# Mutating a minibinder against an actinomycete flavoprotein

The target was a flavoprotein from Actinomycetes.

Target sequence: MRDLGLVASSCGGLDTRFTAELAKPAAARGWRLAVTLTPTAHRWLDATGGLGELAATTGLPVRHTGRLPGEPRPHPDPAVFLFAPASANSVAKLALGLADNQALTLLGDVLGAPGVTIVLAYQIQDTRVHHPAWRRHLDTLADAGVRLHRLDPRRPWSEVLDLLPPAG

Starting minibinder: DFFDLLRAYLRSGNPEQFREYLLRRIAAGDYDDDDEADLYFAIAVFSRREGVQDPALLAFARRYEEANGFSWESFQ

Predicted starting complex, target first:
């Protein structure tokens, strides 16, 4: 059984699609999920009762904060990460090295690390796609070895899992 | 507190009371960045469930989506 570091930010569809179309399908493929949420993503899932369903799927603690002194290590150290859904704000922060939450700290610590695979599936409005800063942020992450994918709202999010190495 | 009201609306199905609450929060304008994100989410959940295109809720949601670079499927 292989560990997957599954990271999510607050994007359209998070509450209805993240567990159903990413977490559950990933678990069904044999991944053990170490889930880390941005603070806003955590609040949104909590608001609609989604954290319980997600926790039942993962078998590990769902995290959104850093570890406190004396707290046991809640997650393994995965060699494979999926950041999905990734908001445009989170992509920009990651590309700039800004780590103002645990999700970005986690990914920032492994960005460019040898032996680590990172797939990032982002959402962006068509009107924002042409912003020159957006292209630079994507280029920065691609240069670091991140495999980038744009989420199509009309396709199952589970298709992103095909970009991962085999679970086992 | 704020998401306590959302959860109560989802259980009870009282859309008019919750709509008025959302409109009051928008009109008051007394929200920080986290409140703004959570207000957006509550509007999106409400709009998906009710199917209503209230102009003030839609305007708030569209401003938030543009600022954050995404569209939620309830508004597409």
């Amino acid at each position: 059984m292989r560990d997957l570091g599954l990271v999510a930010s607050s994007c359209g569809g998070l509450d209805t699609r993240f567990t159903a179309e990413l977490a559950k399908p990933a678990a069904a493929r044999g991944w053990r999920l170490a889930v880390t949420l941005t603070p806003t993503a955590h609040r949104w899932l909590d608001a609609t009762g989604g954290l319980g369903e997600l926790a039942a799927t993962t078998g590990l603690p769902v995290r959104h904060t850093g570890r406190l002194p004396g707290e046991p290590r809640p997650h393994p150290d995965p060699a494979v990460f999926l950041f999905a859904p990734a908001s445009a704000n989170s992509v920009a922060k990651l590309a700039l090295g800004l780590a103002d939450n645990q999700a970005l700290t986690l990914l920032g610590d492994v960005l460019g690390a040898p032996g680590v695979t990172i797939v990032l599936a982002y959402q962006i409005q068509d009107t924002r796609v042409h912003h020159p800063a957006w292209r630079r942020h994507l280029d920065t992450l691609a240069d670091a070895g991140v495999r980038l994918h744009r989420l199509d709202p009309r396709r199952p999010w589970s298709e992103v899992l095909d970009l991962l190495p085999p679970a086992g | 507190d704020f998401f306590d009201l959302l959860r109560a609306y989802l259980r009870s199905g009282n859309p008019e009371q919750f709509r008025e609450y959302l409109l009051r929060r928008i009109a008051a304008g007394d929200y920080d960045d986290d409140d703004e994100a959570d207000l957006y989410f509550a509007i999106a959940v409400f709009s998906r469930r009710e199917g209503v295109q209230d102009p003030a809720l839609l305007a708030f949601a569209r401003r938030y989506e543009e600022a954050n670079g995404f569209s939620w499927e309830s508004f597409q």

All structures and binding outcomes here were computed predictions, not measurements.

## Trial 1: F41L and E73V

Binder F41, on helix 3, lay against target D15, W44 and T48, while loop residue E73 grazed target R17. Predicted binding was sharply reduced, and the pair was dropped. No reliable pose emerged. Leucine may have been too small to replace the ring, but E73V could have contributed.

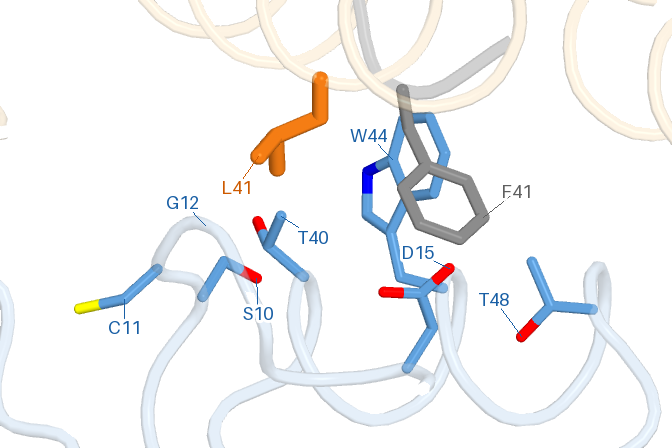
F41L near target D15, W44 and T48, with the old side chain gray, the new one orange and target residues blue. Only one of the repeated predictions is pictured each time, with dashes for its possible hydrogen bonds; the discussion ignores those that don't recur across predictions.

## Trial 2: A37W and G69Q

A37, on helix 3, brushed target T40, R43 and W44, and loop residue G69 shared a backbone hydrogen bond with target Q125. The variant was expected to be a far weaker binder and was discarded. It could not be placed confidently, perhaps because one or both sites lacked room for a large side chain.

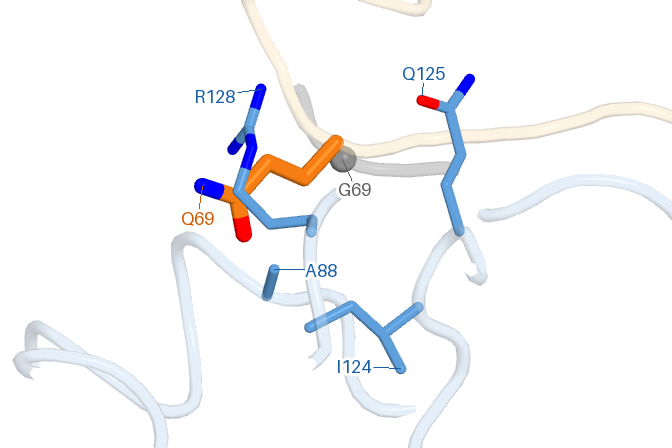
G69Q laid onto the reference pose, near target A88, Q125 and R128.

## Trial 3: L6V

L6, on helix 1, made only slight contact with target A47. Valine was predicted to diminish binding, so leucine stayed. V6 had no stable contact. Binder L10 gained target T48 and F70 gained target S10 and W44, but Y40 lost W44, and F70 and W72 lost target G12. These scattered changes suggested an indirect effect through helix packing.

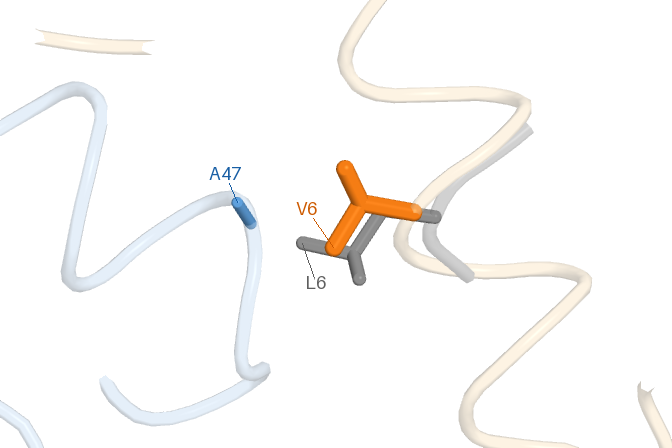
L6V beside target A47.

## Trial 4: W72H

W72, in the binder's C-terminal loop, rested on target G12. With histidine, predicted binding was reduced, and the reference stood. H72 found no lasting partner, binder F70 also left G12, and D38 lost its hydrogen bond to target W44, although R7 gained a salt bridge to target D46. The smaller ring probably supported the loop less well.

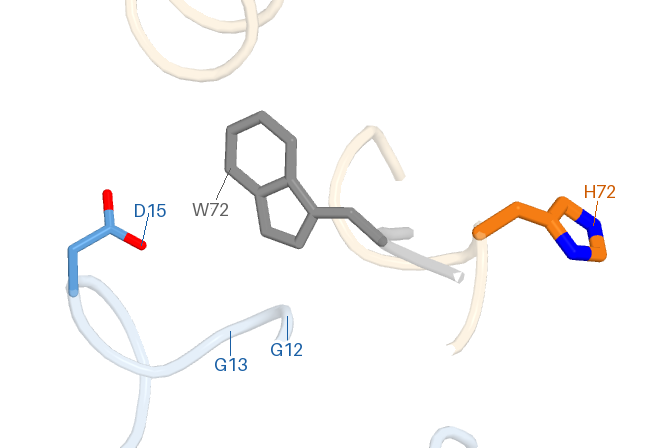
W72H near target G12, G13 and D15.

## Trial 5: F70Q

Loop residue F70 lay against target C11 and G12, its backbone hydrogen-bonded to target Q125. Predicted binding was essentially unchanged, and F70 was retained. Q70 bonded to the backbone of target S10, while binder S74 replaced W72 on G12 and bonded to target G13 and Q123. Polar contacts apparently offset the lost aromatic packing.

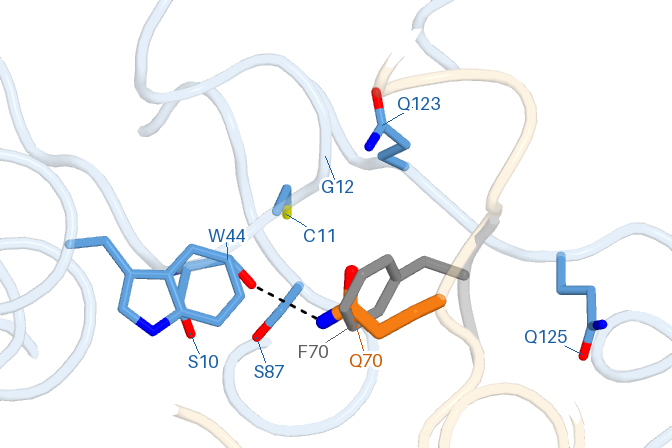
F70Q near target S10, C11, G12 and Q125.

## Trial 6: F3L and E66R

F3, on helix 1, contacted target R43, W44 and A47; E66, on helix 4, hydrogen-bonded through its backbone to target R128. The pair was predicted to boost binding and became the reference. L3 kept R43 and A47, R66 kept the backbone bond, and binder R7 gained a salt bridge to target D46. A smaller residue at position 3 may have let helix 1 settle differently, but neither mutation was tested alone.

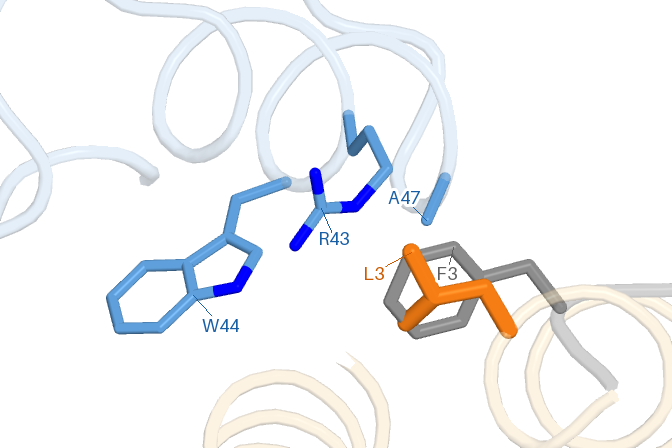
F3L beside target R43, W44 and A47.

## Trial 7: D38V and S71D

D38, on helix 3, formed a salt bridge with target R43 and a hydrogen bond with target W44. Loop residue S71 skimmed target Q123, I124, Q125 and P153. Predicted binding was greatly reduced, and neither mutation was kept. The binder had no convincing pose. Valine could make neither of the aspartate's polar interactions, though the added charge at 71 might also have mattered.

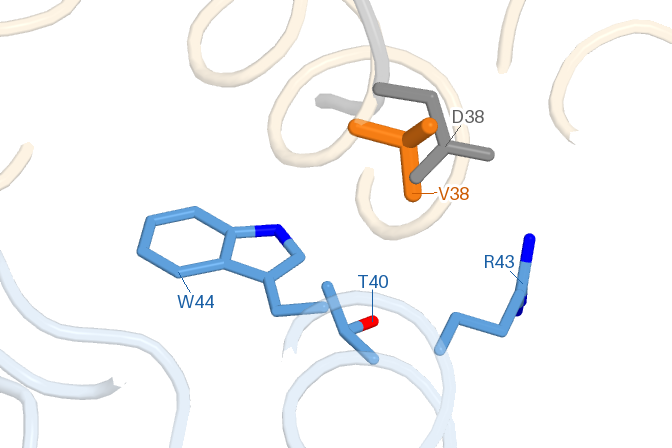
D38V near target T40, R43 and W44.

## Trial 8: D38M

The same aspartate, partner to target R43 and W44, was next changed alone. The result was expected to be a much weaker binder, so D38 remained. M38 merely leaned on R43, while binder L3, R7 and R66 lost contacts with target R43, A47 and R128, respectively. Both hydrophobic replacements were consistent with a carboxylate anchoring this site.

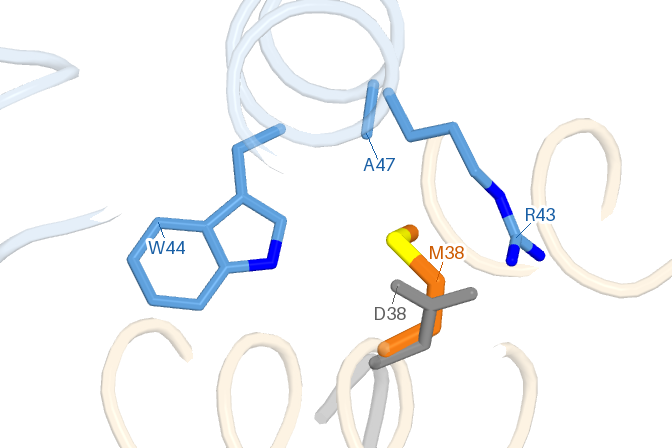
D38M near target R43, W44 and A47.

## Trial 9: F2T

F2, at the start of helix 1, had no consistent contact with the target. Predicted binding was improved, and F2T joined F3L and E66R in the reference. T2 made no stable contact either. Elsewhere, binder E65, S74 and F75 gained contacts with target Q125, G13 and C11, respectively, while R7 left target A47, Y40 left target W44, and F70 lost its backbone bond to Q125. No local contact explained the gain.

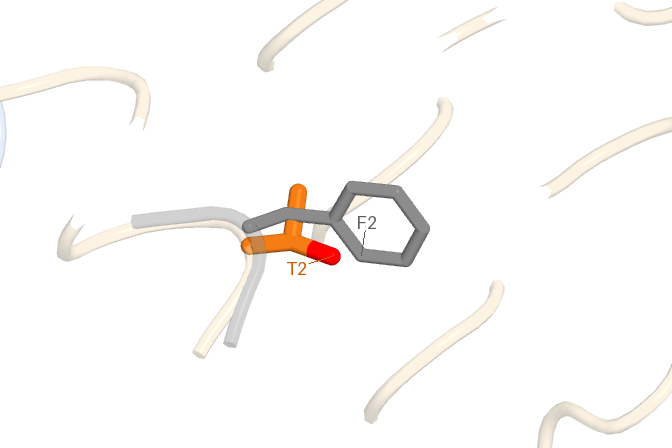
F2T, with no target residue close enough to draw.

## Trial 10: R7K and Y40W

R7, on helix 1, formed a salt bridge with target D46, whereas Y40, on helix 3, now lacked a steady partner. Together the mutations were predicted to diminish binding and were set aside. K7 kept the bridge, W40 reached target W44 and E73 met target P153, but binder D34 lost target R43 and E65 lost its bond to target Q125. The new packing seemingly did not repay those polar losses.

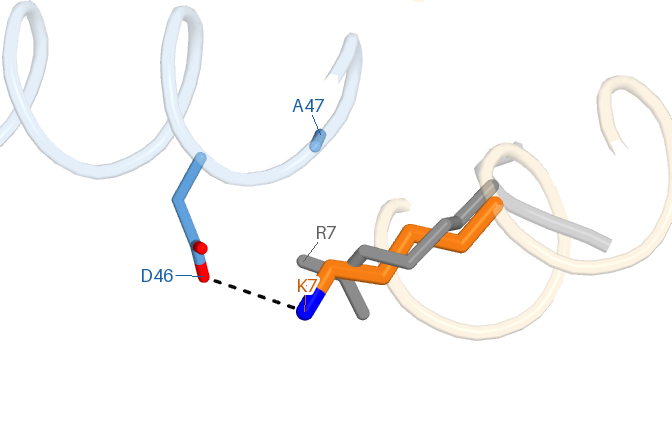
R7K beside target D46 and A47.

## Trial 11: R7K

Here only R7, the partner of target D46, was replaced. Predicted binding was about the same, leaving the reference in place. Lysine preserved the salt bridge, so either positive side chain appeared adequate. That pointed to Y40W as the likely liability in trial 10.

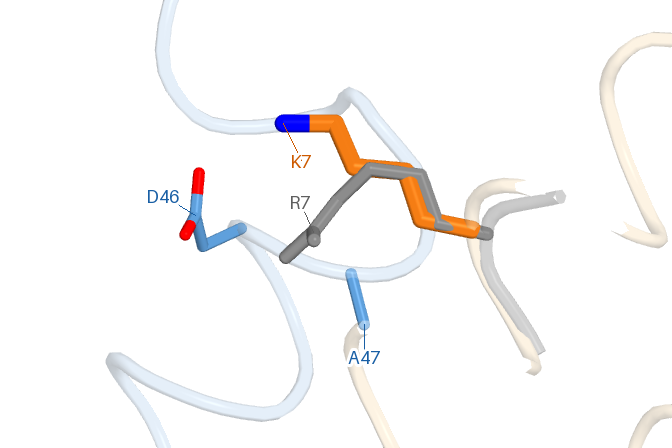
R7K near target D46 and A47.

## Trial 12: R7K and F70Q

In the reference, R7 paired with target D46, and F70 sat against target S10, C11 and S87. Changing both left predicted binding effectively unchanged, and neither was adopted. K7 held the bridge and lay against target D46 and A47, while Q70 hydrogen-bonded to the S10 backbone. Each seemed a roughly even exchange.

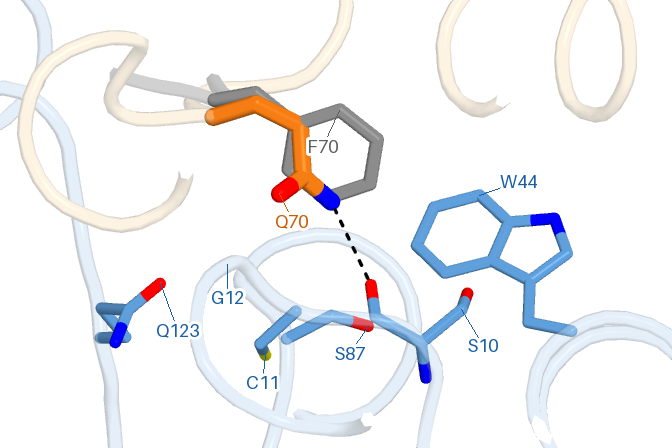
F70Q near target S10, C11, S87 and Q123.

## Trial 13: F70Q

F70Q alone removed the ring from target S10, C11 and S87. The variant was expected to be neither a stronger nor a weaker binder, so F70 stayed. Q70 again bonded to the S10 backbone, and binder E65 added packing against target Q125. As in trial 5, a hydrogen bond apparently compensated for the ring.

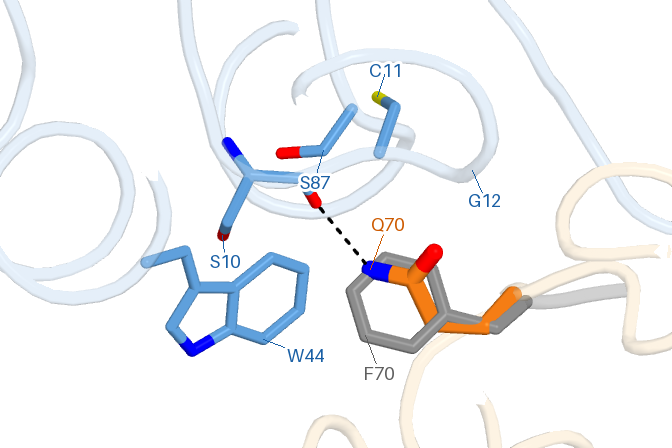
F70Q beside target S10, C11 and S87.

## Trial 14: D34F

D34, on helix 3, lay against target R43 and formed a salt bridge with it. Phenylalanine was inferior by the score and was rejected. F34 only grazed R43, although binder F70 regained its backbone bond to target Q125. Losing the charge pair was the likeliest cost.

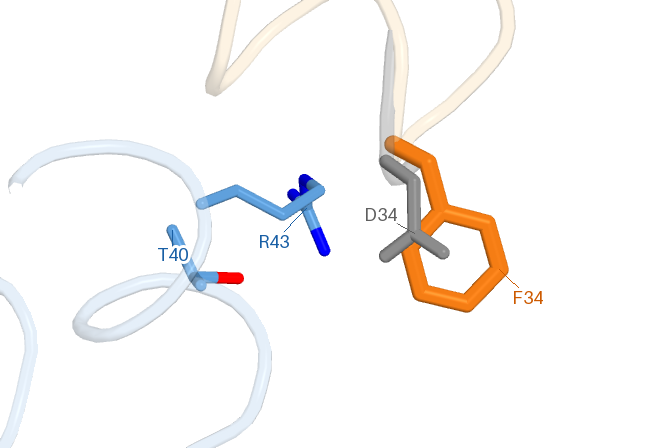
D34F near target T40 and R43.

## Trial 15: F41Q and V45L

On helix 3, F41 covered target D15, W44 and T48, and V45, a turn away, lightly touched D15. Predicted binding was severely reduced, and the reference held. No dependable pose was found. Glutamine probably replaced the ring's nonpolar surface poorly, though crowding by L45 could not be excluded.

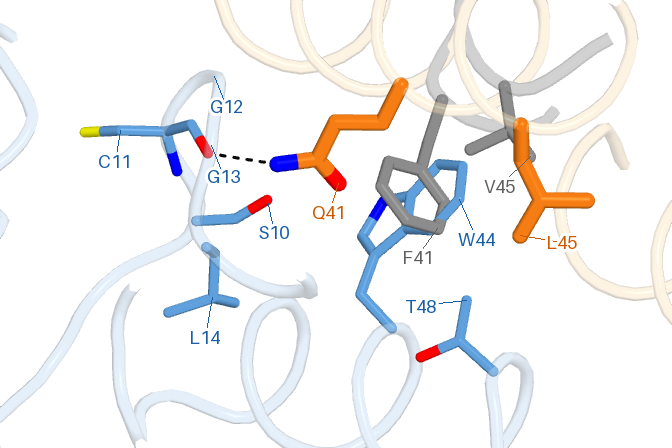
F41Q and V45L near target G12, W44 and T48.

## Trial 16: N68H and F70Q

N68, on helix 4, made glancing contact with target A88 and R128, while F70 rested on target S10, C11 and S87. Predicted binding was again little changed, and the pair was not carried forward. H68 remained marginal, and Q70 made its usual bond to the S10 backbone. Position 68 was probably too loosely engaged for this swap to matter.

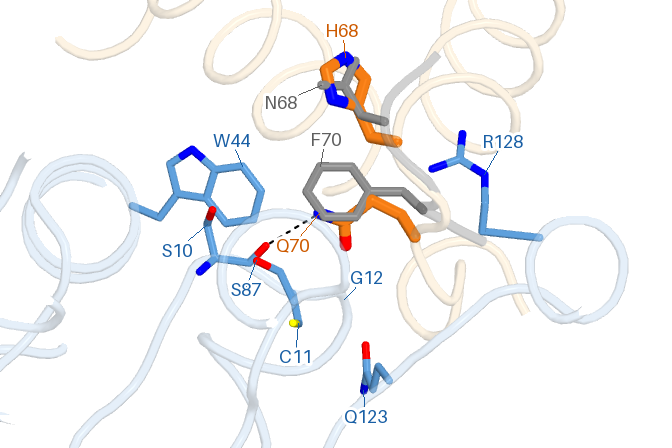
F70Q and N68H near target S10, C11, S87 and R128.

## Trial 17: A37M and F41M

A37 sat just within reach of target T40 and W44, and F41 pressed on target D15, W44 and T48. The methionines were predicted to diminish binding greatly and were discarded. M37 only brushed T40; M41 kept W44 and reached target S10 but lost D15 and T48. Binder D34 also lost target R43, and D38 its bond to W44. Extra bulk at 37, loss of the ring at 41, or both may have displaced helix 3.

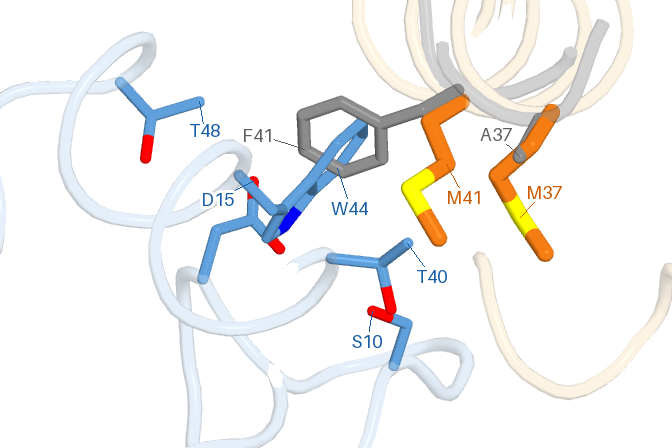
F41M and A37M near target D15, T40, W44 and T48.

## The design with F2T, F3L and E66R

The best design carried these three mutations. It had a confidently predicted interface and was expected to be a far stronger binder than the start.

Final sequence: DTLDLLRAYLRSGNPEQFREYLLRRIAAGDYDDDDEADLYFAIAVFSRREGVQDPALLAFARRYERANGFSWESFQ

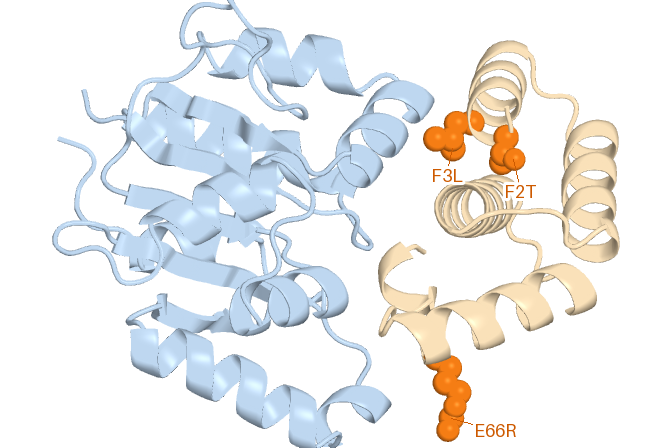
The final complex, with the target pale blue, the binder pale orange and the mutated side chains as orange spheres.

## What this target wants from a binder

The predictions favored acidic side chains at binder positions 34 and 38 against target R43, with D38 also bonding to target W44. They appeared to favor phenylalanine at 41 and a small residue at 37, although neither site was changed alone. Positive residues at binder 7 and 48 paired with target D46 and D15, and lysine served as well as arginine at 7. Binder L3 and L10 supplied nonpolar contacts around target A47 and T48.

Toward the binder's C-terminus, E65 and the backbones of residues 66, 67, 69 and 74 hydrogen-bonded to the target at Q125, R128 or G13, and F75 covered target C11, G12 and W44. Position 70 accepted either phenylalanine or glutamine.

The predictions disfavored hydrophobic replacements for D34 or D38, smaller side chains at 6 and 72, and probably tryptophan at 40. Added packing seemed a poor trade wherever it cost a salt bridge to target R43.